# Tuning a minibinder against an SseB domain protein

The target is an SseB N-terminal domain-containing protein from Malonomonas rubra: MATKLDEALALGAKDPKAQPLYYDLFLNSLFFIPVIEEKTAENDETKNDVNEDDGSLPLLVQANGNEYLMLFDTIKRLQDWADDSVKYAALPGHAVTEMSLPNLYWALNYGTEHQKMFEPKEIAWLKEIVRQTKDASEEQEKQEEPNQQDTE

The starting design is a 73-residue minibinder: SLPGQLIRIYQKYFDLMRKYIKEGDEEKVKEAYEEGIRELEKFVKEKGSQELANILPNLKRVLRKLYENPGKN

A model of the two together, with the target as the first chain:
Amino acid sequence: MATKLDEALALGAKDPKAQPLYYDLFLNSLFFIPVIEEKTAENDETKNDVNEDDGSLPLLVQANGNEYLMLFDTIKRLQDWADDSVKYAALPGHAVTEMSLPNLYWALNYGTEHQKMFEPKEIAWLKEIVRQTKDASEEQEKQEEPNQQDTE
Amino acid sequence: SLPGQLIRIYQKYFDLMRKYIKEGDEEKVKEAYEEGIRELEKFVKEKGSQELANILPNLKRVLRKLYENPGKN
């Protein structure tokens, strides 16, 4: 079953002017990332960061000298690939982008007809987009008045 | 699925190693580690799948780190 992300990917492949729509949707979509435990899991549901959970590491796949982070936009797609025996973290695309180690590739929706591989250069470009978005948000917060309870 | 089966093998031996580490049984930790590596490699070889061969190094690395650094919890 095609998702909105799949439709946006297909549209961007046919029309470069639609590619910003795909990346905006990607950064604001939730992804399920296979993880493997490195420690006894205690209360890791309070963390949404792939690399900040002391007890979990992303399951990386190595091919041709490159390492791939696996990303799935639905739990079903993850479970079709690895069944229900694999644990996962759920993170928005911008968080995955910020926390991805340098030089990783990403394999999105691997094993489906909608898969997309991200190369490190494309990921680095996405990291810059996320950084610029955070900078713009911080400038907007500096320009806001304190809060409205003092004037109302 | 074959990736899921491989991950289950990994989890079995990871859990065994953690158990024996908590019990302080270094001999059984070593045995579980060595058997875990062997069973992972055996499964990948028997299935002849490049996909499994691509997953295997990460699984082996995590078991090795646990074996080499057992005091991490």

Binder helices 1 and 3 cover a site that includes the target's Ile36, Leu60, Trp81 and Val86, along with its acidic Glu37, Glu38, Glu67 and Asp83. All structures and outcomes here are computed, not measured, and each effect comes from comparing predicted interfaces.

Each mutant is made from, and ranked against, the working design, the best one so far. Residues belong to the binder unless marked as the target's.

## Around target Asp83, Trp81 and Ile36

R8F replaces Arg8, which forms a salt bridge with target Asp83 and rests against target Ser85. The mutant ranks worse and has no reliable placement, probably because phenylalanine cannot pair with the acid.

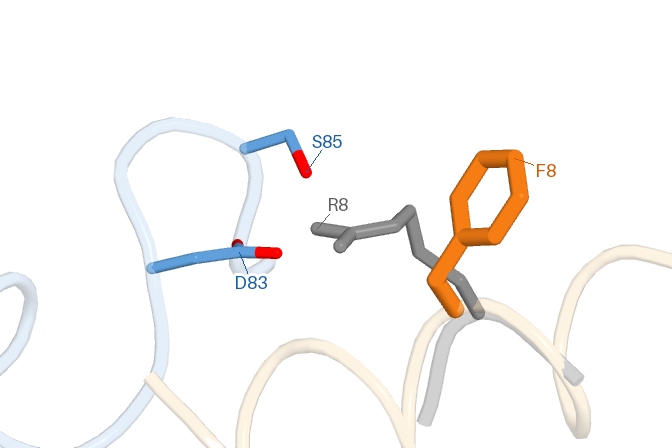
R8F beside target Asp83 and Ser85, with the old side chain gray, the new one orange and target residues blue. Throughout, dashed lines are the polar contacts of just the one model drawn; the discussion ignores those that don't recur across predictions.

E51W and I55V alter two helix 3 contacts with target Trp81: a hydrogen bond from Glu51 and packing from Ile55. The pair ranks far worse, leaving the binding mode uncertain. Losing either the carboxylate or some nonpolar bulk could be responsible.

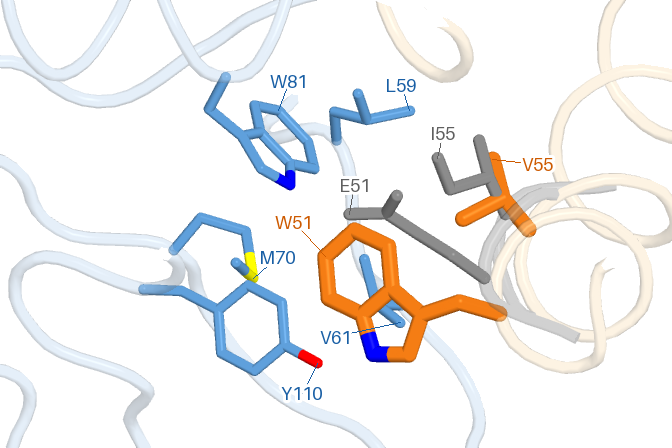
E51W and I55V near target Val61, Trp81 and Tyr110.

Y10E, K22L and R61L come together. Tyr10 lies against target Ile36 and hydrogen-bonds to the target's Glu37 backbone, Lys22 has no steady partner, and Arg61 pairs with target Glu67. This mutant ranks worse, without a dependable pose. All three substitutions make the binder more negative, which may suit an acidic site poorly.

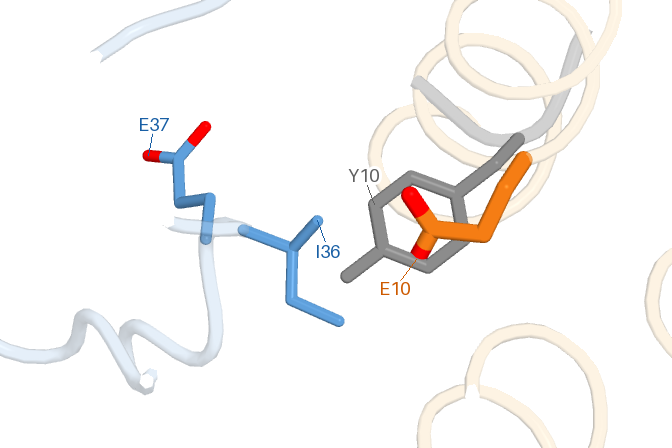
Y10E beside target Ile36 and Glu37.

S1Q, E51G and N58V replace three hydrogen-bonding residues: Ser1 bonds to the backbone of target Trp81, Glu51 to that same tryptophan, and Asn58 to the backbone of target Leu60. The result ranks far worse and cannot be placed reliably. Glycine and valine lack side-chain hydrogen bonds, a plausible cost.

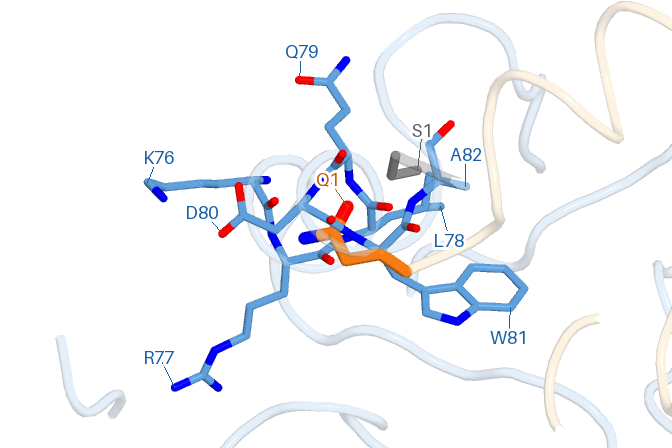
S1Q, overlaid on the earlier pose, near target Asp80, Trp81 and Ala82.

P3E changes the proline resting on target Trp81, while E51K changes the glutamate bonded to it. Together they rank far worse. No clear interface emerges, perhaps because glutamate puts charge beside the ring and lysine cannot accept its hydrogen bond.

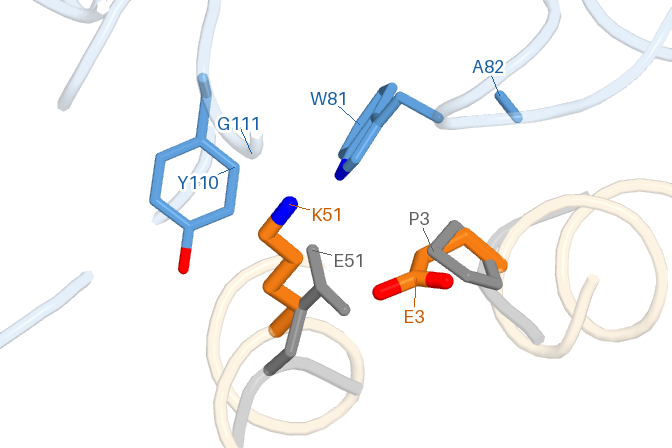
P3E and E51K, overlaid on the earlier pose, near target Trp81 and Tyr110.

## Helix 3 at target Leu60

N58H replaces the asparagine that touches target Leu60 and bonds to its backbone. The mutant ranks better and becomes the working design. His58 keeps both contacts and adds packing against target Ile36 and Leu59, suggesting that its ring fills more space while still serving as a polar partner. Elsewhere, Gln11 gains a hydrogen bond to target Glu37 and Arg18 reaches target Thr40, while Val62 leaves target Ile36.

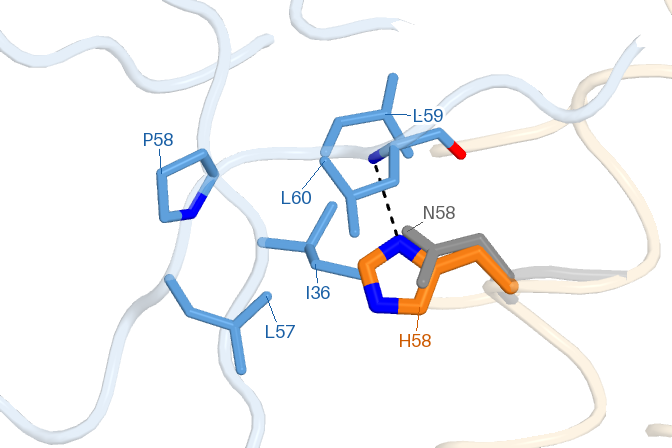
N58H among target Ile36, Leu59 and Leu60.

## Helix 1 and its neighbours

I7M, F14L and R18N run along helix 1. Ile7 contacts target Val86, Phe14 lies along target Glu37 to Lys39, and Arg18 forms a salt bridge with target Glu37. The combination ranks far worse, with its pose unresolved. Altered packing and lost charge are both candidate causes.

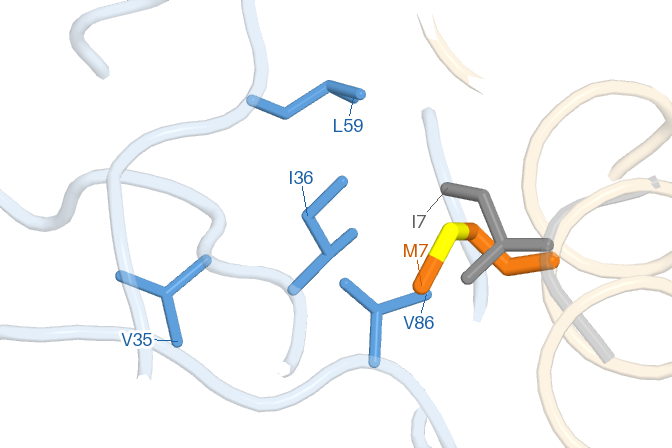
I7M, overlaid on the earlier pose, near target Ile36, Leu59 and Val86.

I7L, R8Q and E51D change the residues meeting target Val86, Asp83 and Trp81, respectively. This mutant ranks far worse and yields no trustworthy contacts. Even mild swaps may matter: leucine moves a branch, glutamine drops a charge and aspartate shortens the reach.

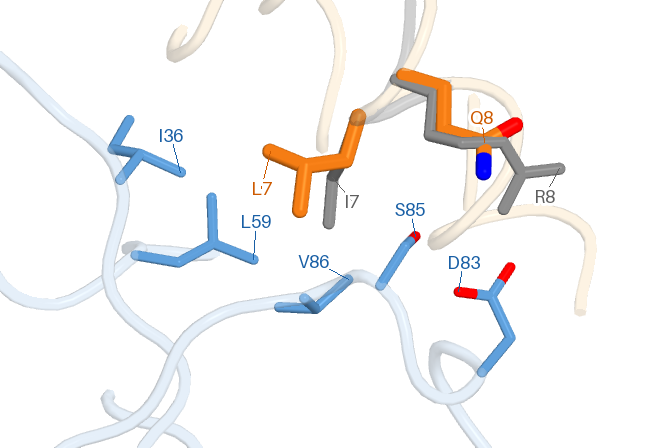
I7L and R8Q, overlaid on the earlier pose, near target Asp83, Ser85 and Val86.

S1Y exchanges only the serine bonded to the target's Trp81 backbone. It ranks far worse, and the binder's placement becomes doubtful. Tyrosine probably holds its hydroxyl too far out to make the same bond.

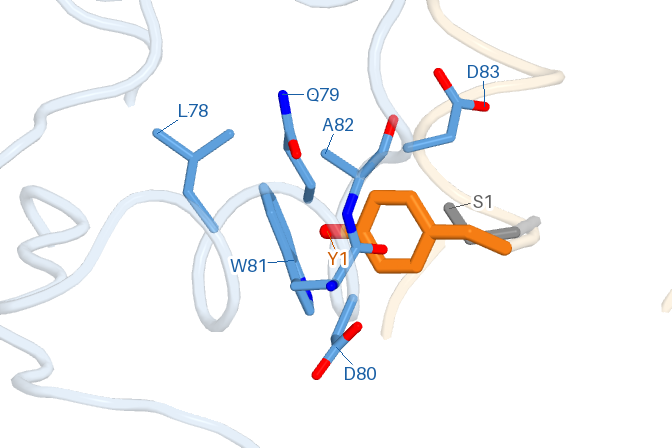
S1Y, overlaid on the earlier pose, near target Asp80, Trp81 and Asp83.

P3F and Y10E replace residues that sit against target Trp81 and Ile36, respectively. The pair ranks far worse, with no settled pose. Crowding at position 3 or an acid in place of the Tyr10 ring could explain it.

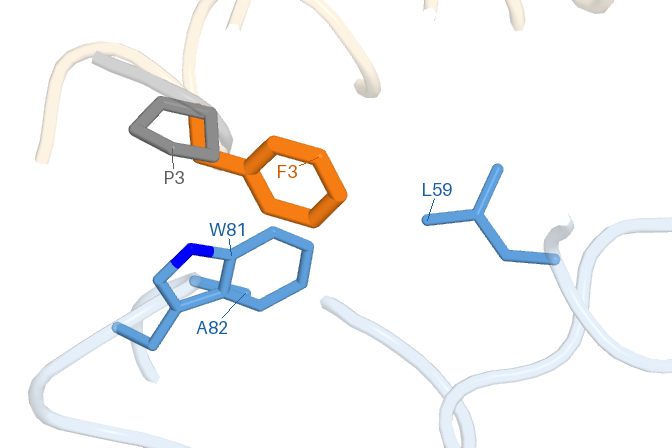
P3F, overlaid on the earlier pose, near target Leu59, Trp81 and Ala82.

## Along helix 3 and the following loop

K22Y, I55L and H58V change the unpartnered Lys22, the Ile55 nestled against target Leu59, Val61 and Trp81, and the His58 bonded to target Leu60. They rank far worse, and the interface is undefined. Valine again removes the side-chain hydrogen bond at 58, though its effect is not isolated.

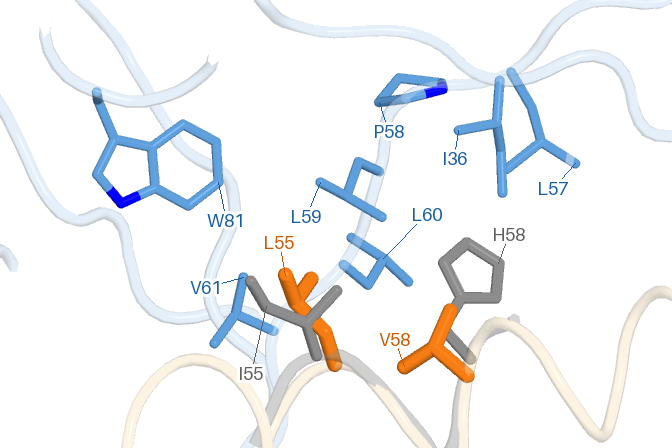
H58V and I55L, overlaid on the earlier pose, near target Leu60, Val61 and Trp81.

K60A and K65R replace two helix 3 lysines that lack steady target contacts in the working design. The mutant ranks better, so both are carried forward. Ala60 has no partner either, and Arg65 only grazes target Glu38, so the contacts do not explain the gain. Phe14 and Arg18 lose their packing against target Lys39 and Thr40.

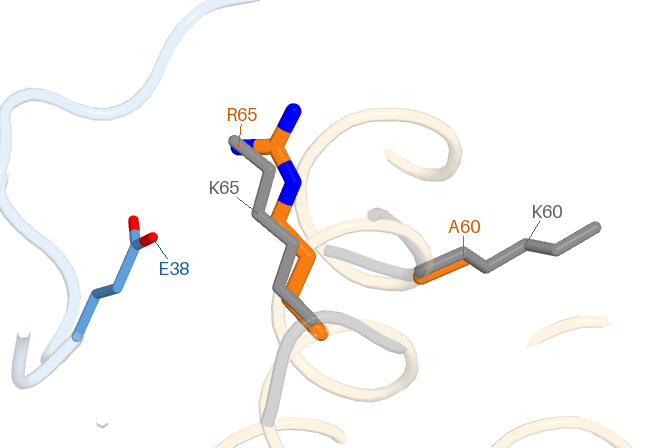
K65R and K60A, shown with target Glu38.

Q5R changes a helix 1 glutamine that brushes target Asp83, while N69D and P70R change loop residues with no lasting contact. The trio ranks far worse and has no credible pose. The old contacts offer little explanation.

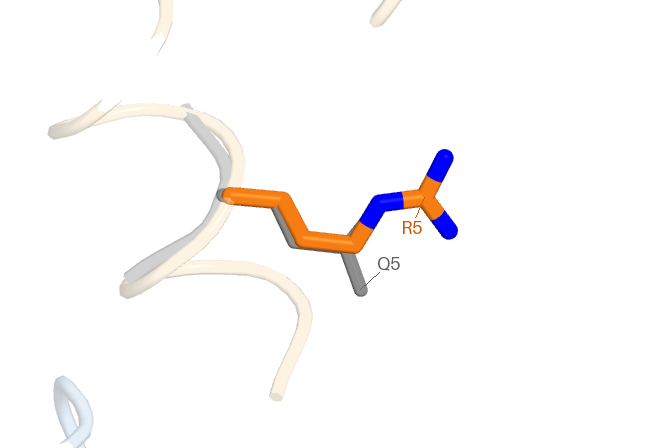
Q5R, overlaid on the earlier pose, with no target residue close enough to draw.

## The target's Ile36 loop and Val61 strand

F14L, Q50E and N69D replace Phe14, which lies against target Glu37 and Glu38, and two residues without steady partners, in helix 3 and the loop after it. The mutant ranks better, and all three enter the working design. Leu14 only skims target Ile36, Tyr10 shifts its hydrogen bond from the target's Glu37 backbone to that of target Ile36, and His58 adds target Leu57. Gln11 loses its bond to target Glu37, but Asp15 also no longer sits close to that acid, which may relieve repulsion. No single substitution can take the credit. F14L and N69D both appeared in mutants that ranked far worse, so a group's result need not apply to each member.

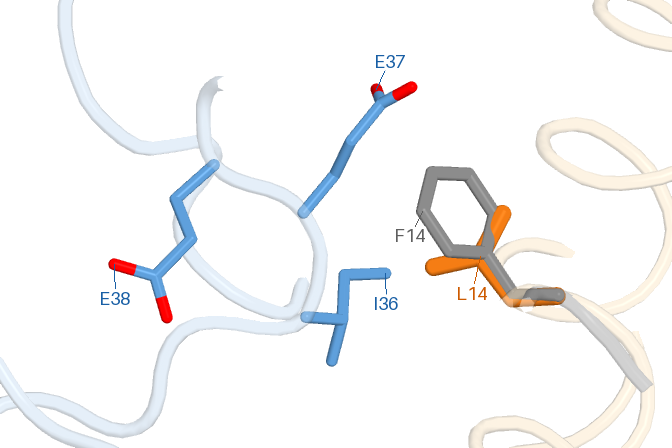
F14L beside target Ile36, Glu37 and Glu38.

I55N puts an amide where isoleucine meets target Val61 and Trp81. It ranks far worse, with no reliable placement. This lone substitution suggests that the patch needs a nonpolar partner, and since the valine and leucine mutants also fell, shape may count too.

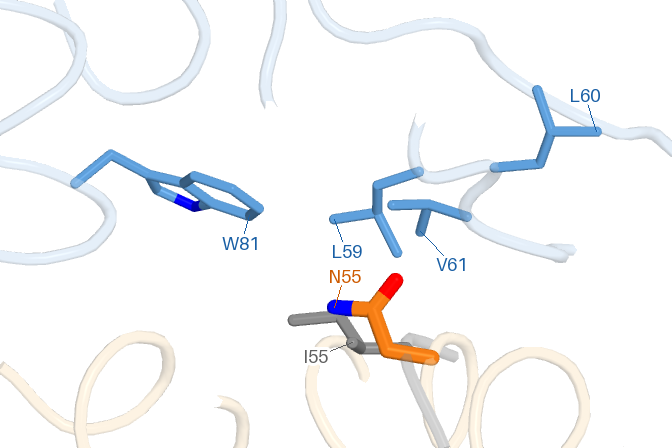
I55N, overlaid on the earlier pose, near target Leu59, Val61 and Trp81.

K22V replaces a helix 1 lysine that now lightly touches target Glu42. The mutant ranks far worse. Val22 makes no steady contact, while Tyr10, Gln11 and Leu14 all engage target Glu37. These shifts hardly explain so large a drop, though lost charge attraction or valine's poor fit in helices may contribute.

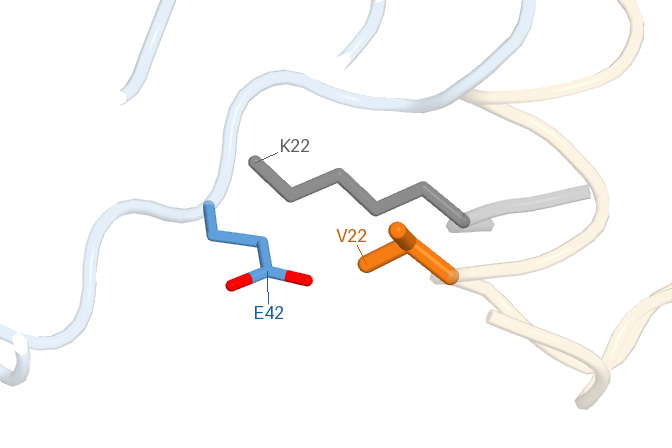
K22V near target Glu42.

H58Y swaps the histidine that contacts target Ile36, Leu57, Leu59 and Leu60 for another aromatic residue. The result ranks far worse, its pose uncertain. Tyrosine is probably too long to preserve the bond to the target's Leu60 backbone.

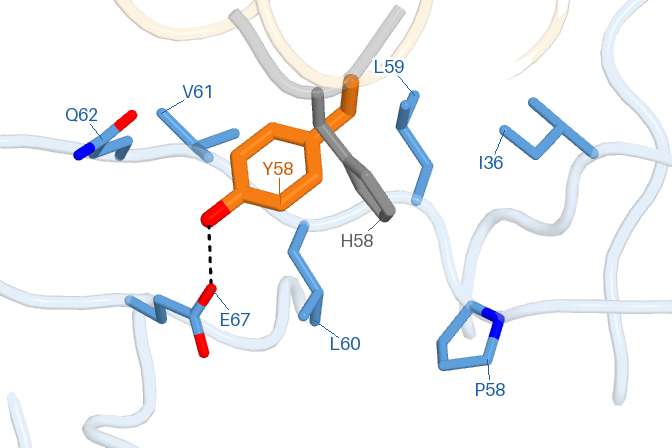
H58Y, overlaid on the earlier pose, near target Ile36, Leu59 and Leu60.

Q11E and L59R change two neighbours of target Ile36, which Gln11 just reaches and Leu59 presses against. The pair ranks far worse and gives no clear interface, plausibly because charges now flank a hydrophobic side chain.

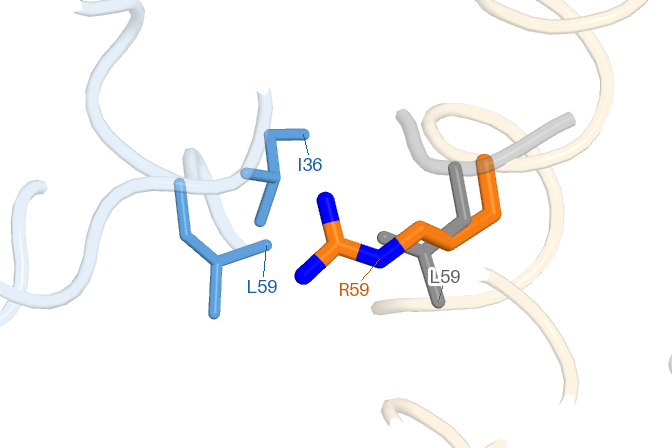
L59R, overlaid on the earlier pose, near target Ile36 and Leu59.

## The whole interface

The best design carries F14L, Q50E, N58H, K60A, K65R and N69D: SLPGQLIRIYQKYLDLMRKYIKEGDEEKVKEAYEEGIRELEKFVKEKGSEELANILPHLARVLRRLYEDPGKN

It ranks far better than the start, and its interface is predicted with confidence.

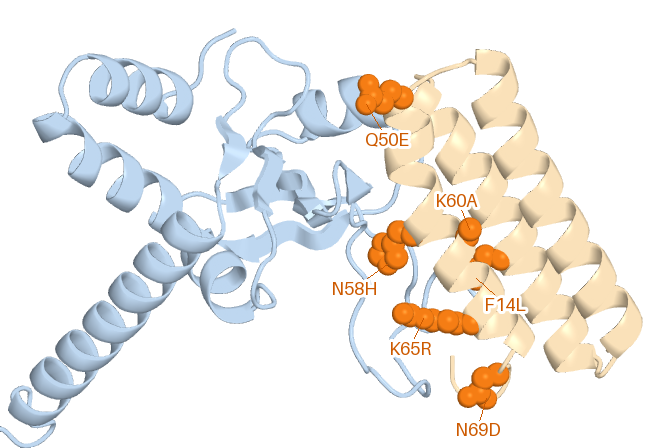
The final complex, with the target pale blue, the binder pale orange and side chains that differ from the start as orange spheres.

The predictions favor a closely fitted nonpolar centre: Pro3 and Ile55 on target Trp81, Ile7 on target Val86, and Tyr10 and Leu59 on target Ile36. They also favor well-placed hydrogen bonds, from a small Ser1 and from Glu51 to target Trp81, and from a compact His58 ring to the target's Leu60 backbone. Asn54 and Pro57 meet target Gln62 but remain untested.

Around that centre, Arg8, Arg18 and Arg61 pair with target Asp83, Glu37 and Glu67. Placement of positive charge seems to matter more than its total, since the best design is more negative than the start.

Single substitutions give the clearest warnings: avoid large aromatics at 1, 8 and 58, a polar amide at 55, and valine at 22. Combined substitutions suggest, less firmly, keeping charge away from positions 3, 10 and 59 and retaining glutamate at 51.